The chemical problem at this site on the HPr family phosphocarrier protein from Pelagibaculum spongiae was how to bind a largely polar surface. Its strands and loops offered serines, aspartates, a lysine and a histidine, with few hydrophobic side chains among them. Polar groups are costly to strip of water, so a binder must give them suitable partners.

Target sequence: MNSLTSSISVALCNRKGLHTRAAGKLVAVASQYDSSLKVNFNGRSADGHSIINLLTLGAPVNSVLELVACGDDAEPLLKAIHQLIASGFDEQEETS

Starting antibody Fv: VH: EVQLVESGGGLVKPGGSLKLSCTASGFTFSTYSMSWVRQTPEKRLEWVAFINKDGGRKYYPDTVKGRFTISRDNAENTLYLQMSSLKSEDTAIYYCARERRNRMDYWGLGTTLTVSS VL: DIQMTQSPSSLSASLGGRVTITCKASQDVDEMLAWYQHKPGKGPRLLIHYAKTLEPGIPSRFSGSGSGRDYSFSISNLEPEDVATYYCLQAKKGYSFGAGTKLELK

Structure prediction before any mutation:
Amino acid sequence: MNSLTSSISVALCNRKGLHTRAAGKLVAVASQYDSSLKVNFNGRSADGHSIINLLTLGAPVNSVLELVACGDDAEPLLKAIHQLIASGFDEQEETS
Amino acid sequence: EVQLVESGGGLVKPGGSLKLSCTASGFTFSTYSMSWVRQTPEKRLEWVAFINKDGGRKYYPDTVKGRFTISRDNAENTLYLQMSSLKSEDTAIYYCARERRNRMDYWGLGTTLTVSS
Amino acid sequence: DIQMTQSPSSLSASLGGRVTITCKASQDVDEMLAWYQHKPGKGPRLLIHYAKTLEPGIPSRFSGSGSGRDYSFSISNLEPEDVATYYCLQAKKGYSFGAGTKLELK
């Protein structure tokens, strides 16, 4: 029996957290893969392929998200999402 | 519109072989993983094979592993199931299905395989 | 392997009525659960994925719920086109289908 389920935890590092544009970028990256994606925060769950569902998490900066993927390409999906989140969603925050 | 059309079903004796085809249209076939699922005479649905979009990964349940081979030709938009060492319990309607986000969102109409003496 | 126990095996109900079908998994499937409709001579049709999310174009009289090992599927305001066999599918570890529920109208 192969295992097609993988999970990781990752912290939001962008100033606005999981806001509309960040959720849009997350969904755009996830759409390149065939696996399902579930995003957990504070006992709440969201479909990682749905911008609206992700926004219901209300996750601010420094939130630790649990990402769970199932499918053939679950591991590369999680790696791609981890890289997106670690980069702050490729959004440059204002410099101080 | 998404269309999947299976073909190649028929009557085969136990121990025989048969190759099923599934022609896809209405979507970019090469960007989707695909599966075969069968419906037995008892109306049970059983997944029997999976292939990822470039054909580099294939998975089977133990009931058919070693006897069935899934393959695809992305240039011809066609999915295949090569079946060998057929048994009476392989008698079923065989469907091809498009995979999307860990579920099968579109299925064909099916093609019937009968394995009988 | 994850076994899906689907109940009941058959149902008979009146037009405009409501029916509920259940599936119990042998282990937690974390809402990786879909519902399919199957009519003779056609391929199965995906209605619901992720336990409760309707597929595009599926009427809201279809609904799903549940978590863990226990899942339910309901049809309200039954219509003649709802005569079919319904299957659950777990997608957490490979694919396993429930045995199906045949729905007929009185």

Numbering is sequential along each chain; binder residues carry VH or VL, and unprefixed residues belong to the target. All structures and binding changes came from a prediction model, and none was measured.

## Design 1: VL E31D/M32F

After VL E31D/M32F, predicted affinity for the target was higher. VL Glu31 had made no steady contact, whereas the shorter aspartate formed a salt bridge with Lys38. VL Met32 had packed against Cys70 alone, while phenylalanine also covered Ser36 and Val68, a plausible fit of a flat ring to a strand surface. Either could have driven the gain, and both entered the parent sequence.

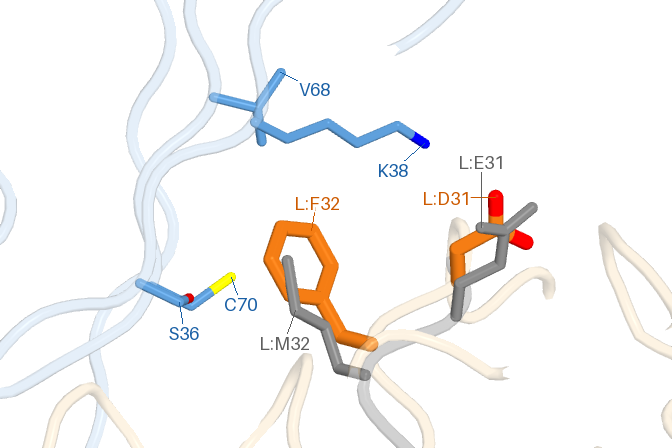
VL E31D/M32F beside Ser36, Lys38, Val68 and Cys70, with old side chains in gray, new ones in orange and target residues in blue. Dashes in these pictures mark polar contacts in a single prediction; the description keeps to bonds found in a majority of the models.

## Design 2: VL Y50R/Y95W

The computed outcome of VL Y50R/Y95W was a loss of binding. VL Tyr50 had rested on Ser36 and Asp47 and hydrogen-bonded to the Leu37 backbone; arginine kept only the Asp47 packing. VL Trp95 merely grazed Met1, giving up the tyrosine's hydrogen bond and packing with Asn2. Neither substitution was retained.

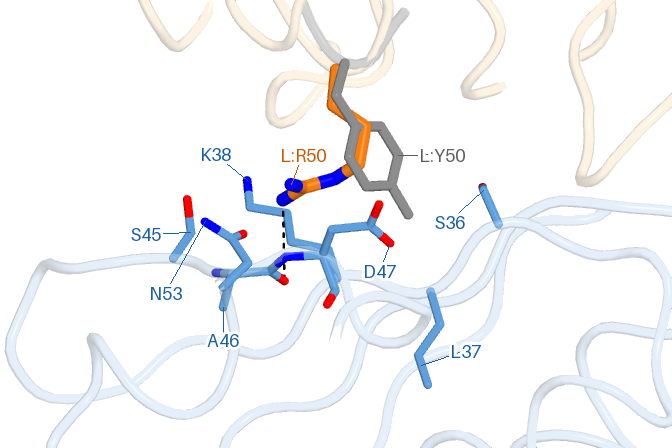
VL Y50R near Ser36, Leu37, Lys38 and Asp47.

## Design 3: VH S35A

The VH S35A form was predicted to grip the target less tightly and was discarded. The serine had only brushed Asn2, and alanine made no steady contact. VH Trp47, VH Phe50 and VL Tyr95 lost their packing on Asn2, while new contacts appeared at Asp72 and Ser35, so the effect may have been indirect.

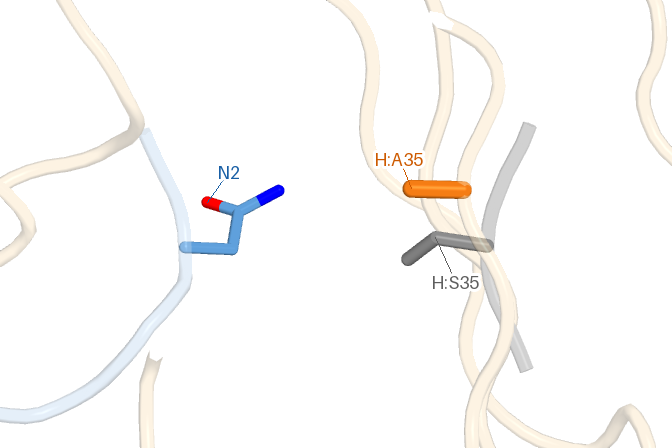
VH S35A with Asn2.

## Design 4: VH N52K

According to the model, VH N52K likely diminished binding. The asparagine had scarcely reached Asp72, whereas lysine packed against it and formed a salt bridge, so the contacts did not explain the loss. Crowding a second positive charge beside VH Arg57 was one possible cost. The parent sequence stood.

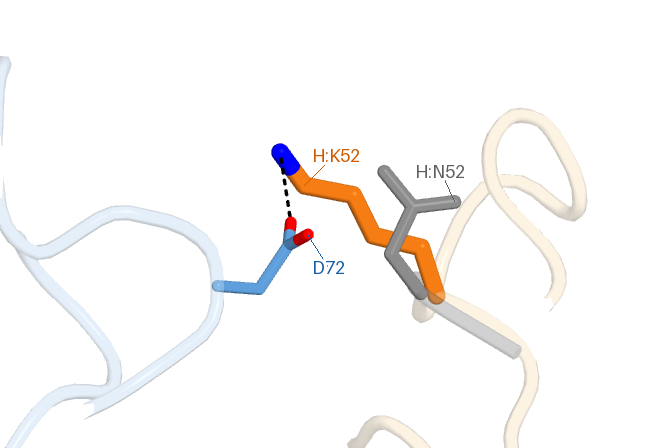
VH N52K with Asp72.

## Design 5: VL Y50E/Y95R

Predicted binding strength for VL Y50E/Y95R seemed about level with the parent sequence, which was kept. VL Glu50 made only a glancing contact with Ser36, and VL Arg95 had no steady partner. Losing both tyrosines' contacts at no clear cost suggested that neither was indispensable, although new packing of VH Arg101 on Ser35 may have compensated.

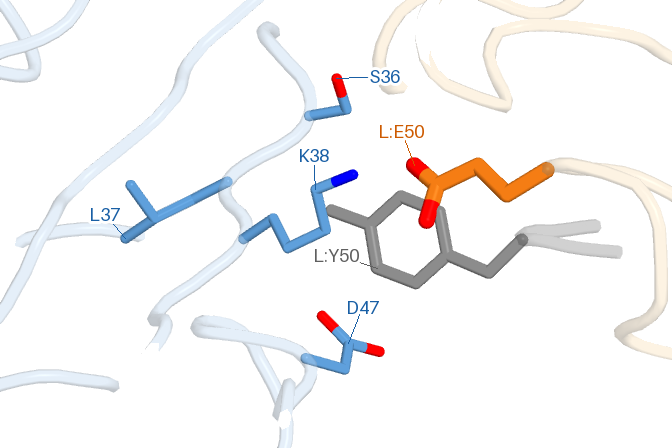
VL Y50E near Ser36, Leu37, Lys38 and Asp47.

## Design 6: VH R57Q, VL D30E

After VH R57Q and VL D30E, expected affinity was far lower, and both were dropped. VH Arg57 had formed a salt bridge with Asp72, and VL Asp30 had held Lys38 through a salt bridge and a backbone hydrogen bond. Glutamine removed a charge and glutamate lengthened a side chain, but the model could not place this design reliably, leaving the cause open.

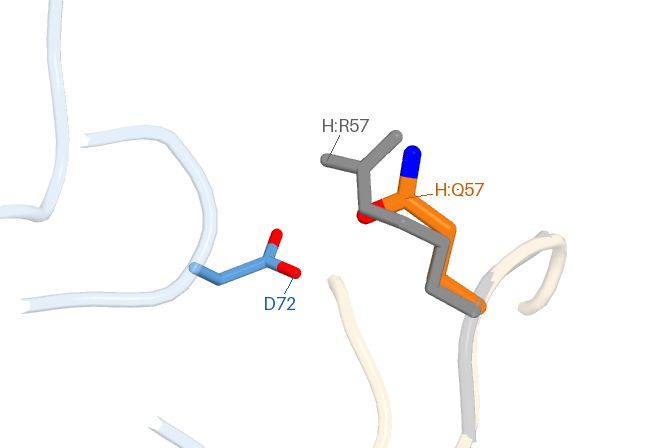
VH R57Q with Asp72, laid onto the parent's pose.

## Design 7: VL K92Y

The modelled outcome of VL K92Y was a gain in binding. Lysine had contributed only a backbone hydrogen bond to Thr5. Tyrosine kept it, added another to Ser3 and packed against Thr5 and Cys70, probably because a ring covered this uncharged patch better than a flexible, charged chain. This design became the parent sequence.

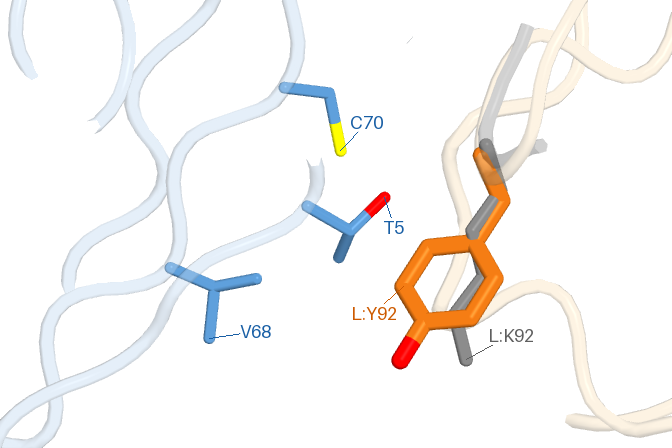
VL K92Y beside Thr5, Val68 and Cys70.

## Design 8: VH R57K/N102L

The VH R57K/N102L form was predicted to hold the target far less tightly and was set aside. Lysine preserved the charge facing Asp72 but lacked arginine's broad hydrogen-bonding group. Leucine replaced a polar amide that had lain against Ser36 and Cys70. No dependable complex emerged to distinguish these possible costs.

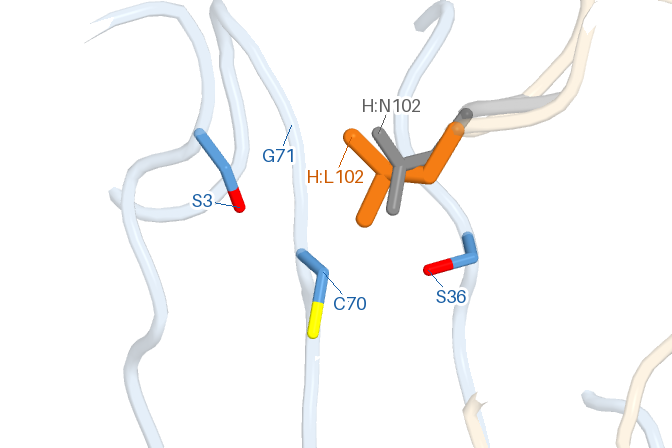
VH N102L near Ser3, Ser36, Cys70 and Gly71, laid onto the parent's pose.

## Design 9: VH Y59D/R101V

By the model's account, VH Y59D/R101V likely weakened binding greatly. VH Tyr59 had hydrogen-bonded to Asp72, which an aspartate might repel. VH Arg101 had packed on and hydrogen-bonded to His49, with a backbone hydrogen bond to Asp34; valine is short and nonpolar. The binding geometry was too uncertain to test either explanation, and the parent sequence remained.

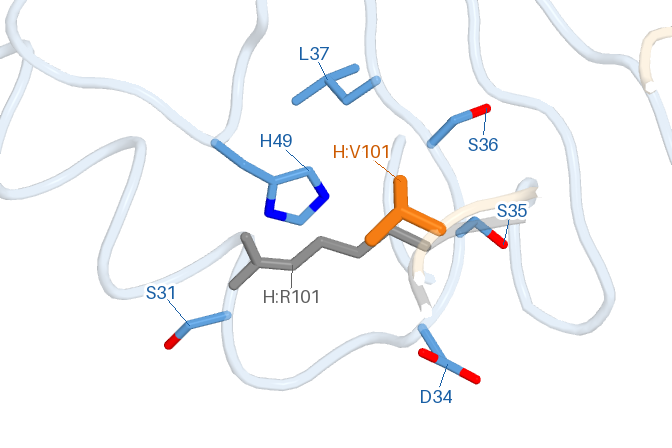
VH R101V near Asp34, Ser35, Ser36 and His49, laid onto the parent's pose.

## Design 10: VH Y59R, VL D30N

Computed binding strength with VH Y59R and VL D30N seemed higher than for the parent sequence. VH Arg59 replaced the tyrosine's hydrogen bond to Asp72 with a salt bridge and packed on Asn2 and Leu4. VL Asn30 gave up its salt bridge with Lys38 but kept the backbone hydrogen bond, suggesting that VL Asp31 supplied enough negative charge there. Both were carried forward.

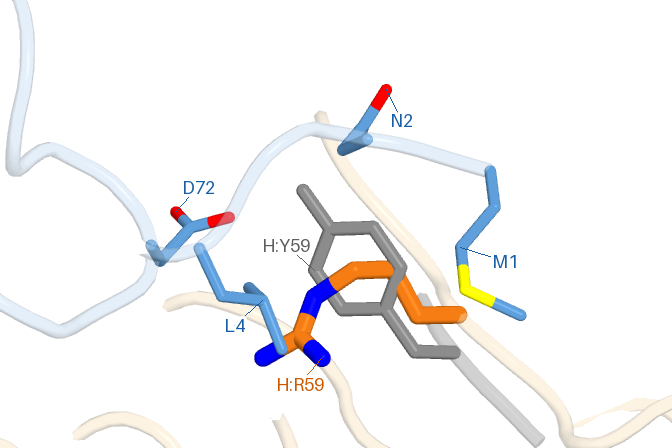
VH Y59R with Met1, Asn2, Leu4 and Asp72.

## Design 11: VL Y92W

After VL Y92W, predicted affinity was lower, so tyrosine stayed. Tryptophan preserved the Thr5 backbone hydrogen bond and the packing on Thr5 and Cys70, and also reached Val68. The contacts did not account for the loss, though the larger ring may have fitted less comfortably.

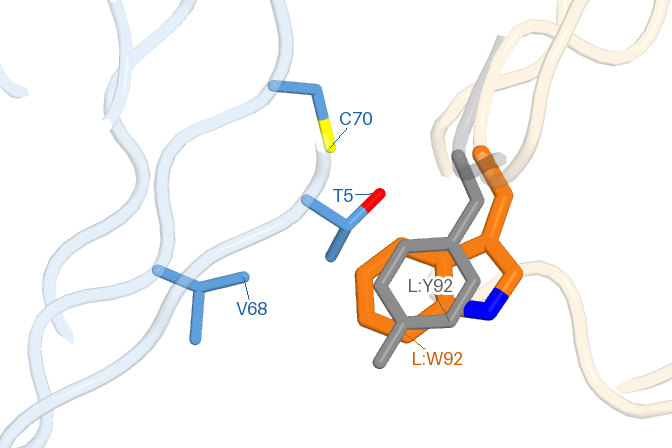
VL Y92W beside Thr5, Val68 and Cys70.

## Design 12: VH F50G

The predicted outcome of VH F50G was a loss of binding, and it was not kept. The phenylalanine had packed against Asp72, which glycine could not do. VH Asn52 gained packing on Asp72 and VH Arg57 on Leu4, but these apparently did not make up for the missing ring.

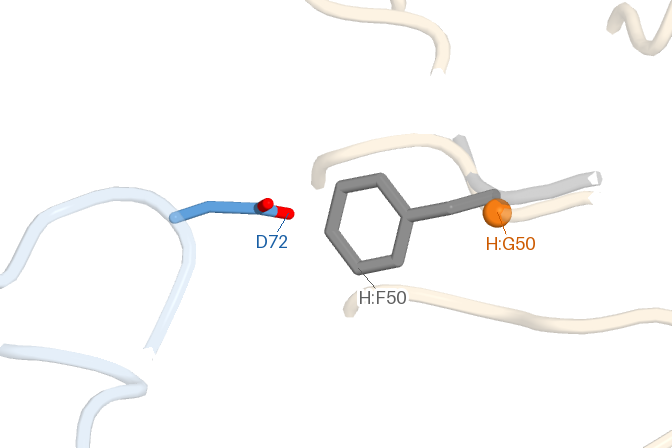
VH F50G with Asp72.

## Design 13: VH F50W, VL F32M

The form with VH F50W and VL F32M gripped less tightly in the model. VH Trp50 packed on Asp72 as phenylalanine had. VL Met32 kept Lys38 and Cys70 but lost Ser36 and Val68. That fitted a preference for phenylalanine at VL 32, although the tryptophan could also have contributed. Neither was adopted.

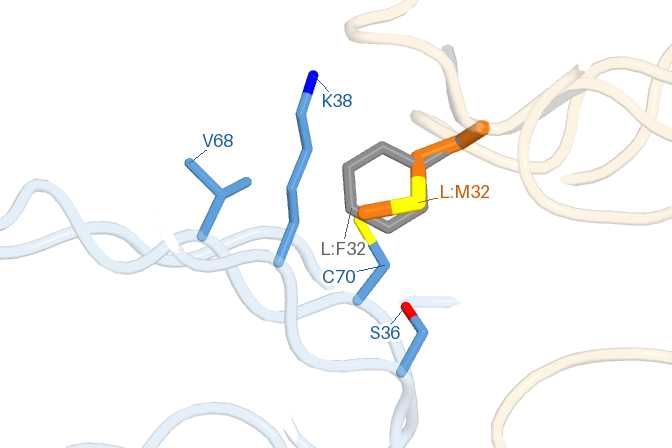
VL F32M beside Ser36, Lys38, Val68 and Cys70.

## Design 14: VH S33K, VL F32W

The model indicated that VH S33K with VL F32W likely reduced binding sharply. VH Ser33 had only skimmed Asp34, while VL Phe32 had lain across Ser36, Lys38, Val68 and Cys70. Both replacements added bulk and might have crowded the interface, but no trustworthy arrangement was found. The parent sequence was unchanged.

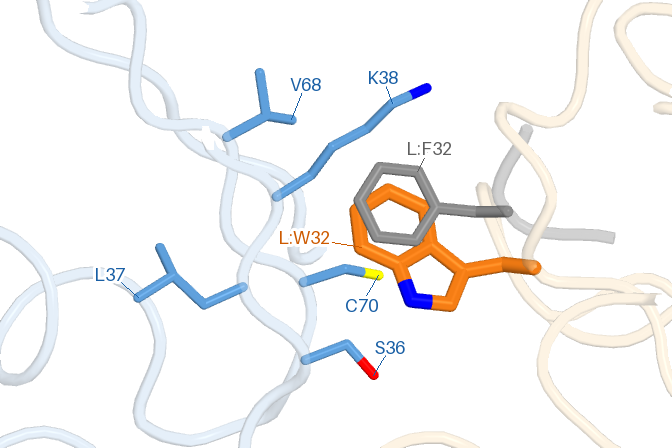
VL F32W near Ser36, Lys38, Val68 and Cys70, laid onto the parent's pose.

## Design 15: VH R57H, VL Y50F

Modelled binding strength with VH R57H and VL Y50F seemed higher than for the parent sequence, and both were adopted. VH His57 still packed on Asp72 but replaced the salt bridge with a hydrogen bond, perhaps sufficient now that VH Arg59 supplied the charge. VL Phe50 packed on Ser36 and Asp47 as tyrosine had, so the hydroxyl appeared dispensable. Their separate effects were unresolved.

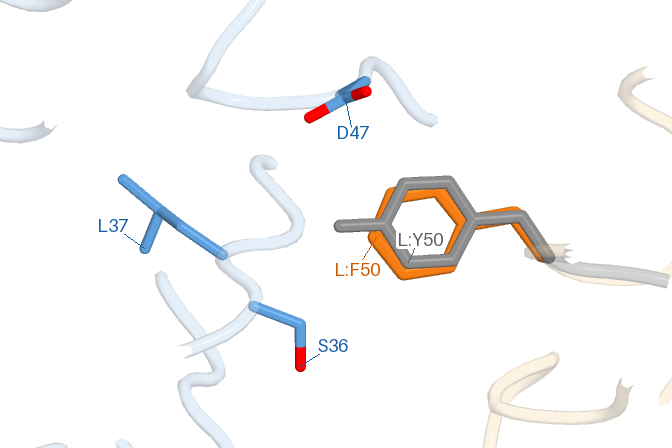
VL Y50F beside Ser36, Leu37 and Asp47.

## Design 16: VH S33Y, VL Y92V

After VH S33Y and VL Y92V, computed affinity was lower, and both were discarded. VH Tyr33 gained packing on Asp34 and Asp72 and a hydrogen bond to Asp73. VL Val92 kept the Thr5 backbone hydrogen bond but lost the ring's packing on Thr5 and Cys70. Hydrogen bonds from VH Arg101 to His49 and VL Asn30 to Lys38 also disappeared, suggesting a wider shift.

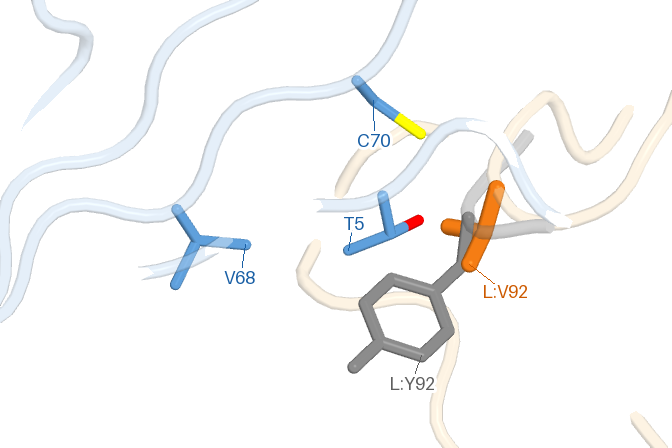
VL Y92V beside Thr5, Val68 and Cys70.

## Design 17: VH R59N, VL Y92F

The expected outcome of VH R59N with VL Y92F was a loss of binding. VL Phe92 reproduced the tyrosine's contacts. VH Asn59 engaged Met1 and Asn2 but lost the Leu4 packing and the Asp72 salt bridge, making it the likelier cause, though this was not isolated. The parent sequence was retained.

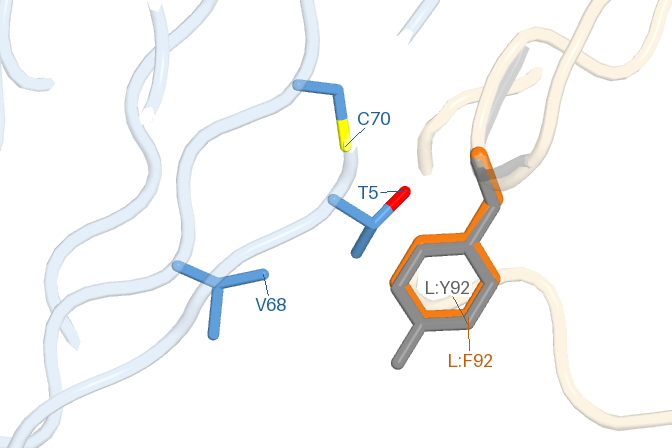
VL Y92F beside Thr5, Val68 and Cys70.

## Design 18: VL N30Y/Y92V

The VL N30Y/Y92V form was predicted to grip far less tightly and was not kept. VL Tyr30 preserved the backbone hydrogen bond to Lys38. VL Val92 still touched Cys70 but left Thr5 for a backbone hydrogen bond with Leu4, and VL Phe50 moved from Ser36 toward Lys38 and Ala46. The interface may have slipped, although these changes did not clearly explain so large a loss.

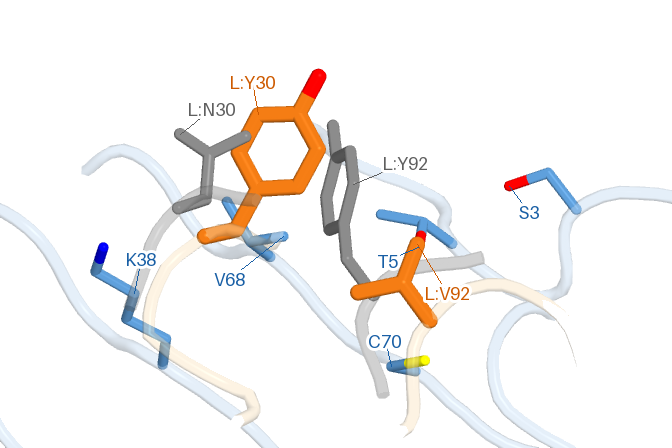
VL N30Y/Y92V with Ser3, Thr5, Lys38, Val68 and Cys70.

## The final design and the site's preferences

Design 15 was the best overall, with a confidently modelled interface and predicted binding far stronger than at the start. It carried VH R57H/Y59R and VL D30N/E31D/M32F/Y50F/K92Y.

Final sequence: VH: EVQLVESGGGLVKPGGSLKLSCTASGFTFSTYSMSWVRQTPEKRLEWVAFINKDGGHKRYPDTVKGRFTISRDNAENTLYLQMSSLKSEDTAIYYCARERRNRMDYWGLGTTLTVSS VL: DIQMTQSPSSLSASLGGRVTITCKASQDVNDFLAWYQHKPGKGPRLLIHFAKTLEPGIPSRFSGSGSGRDYSFSISNLEPEDVATYYCLQAYKGYSFGAGTKLELK

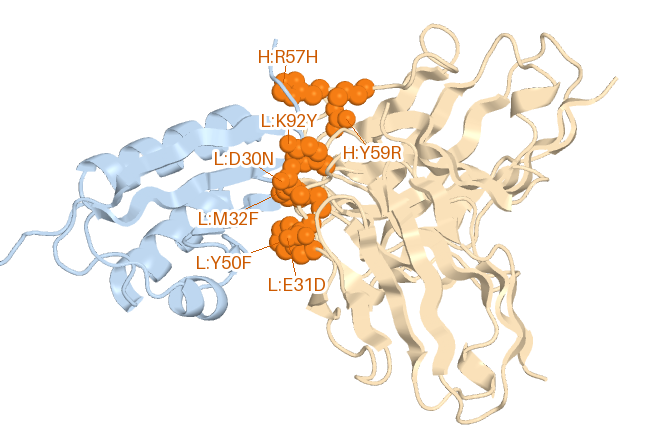
The final complex, with the target in pale blue, the binder in pale orange and side chains that differ from the start as orange spheres.

The predictions favored moderately sized aromatic rings over the target's strands: tyrosine at VL 92 on Thr5 and Cys70, and phenylalanine at VL 32 across Ser36, Lys38, Val68 and Cys70. VL Phe50 covered Ser36 and Asp47, though that position seemed more tolerant. Around the rings they favored matched polar partners. Lys38 took a salt bridge from VL Asp31 and a backbone hydrogen bond from VL Asn30, while Asp72 took charge from VH Arg59, a hydrogen bond from VH His57 and packing from VH Phe50. VH Arg101 on His49 and VH Asn102 on Cys70 were replaced only in paired designs that fared far worse.

Single substitutions argued against tryptophan at VL 92, glycine at VH 50, alanine at VH 35 and lysine at VH 52. Paired ones suggested caution over valine at VL 92, bulk at VH 33 and loss of the VH 59 charge. Extra contacts alone did not ensure better predicted binding, which seemed to depend on rings that fitted and on a suitable partner for Lys38 and Asp72.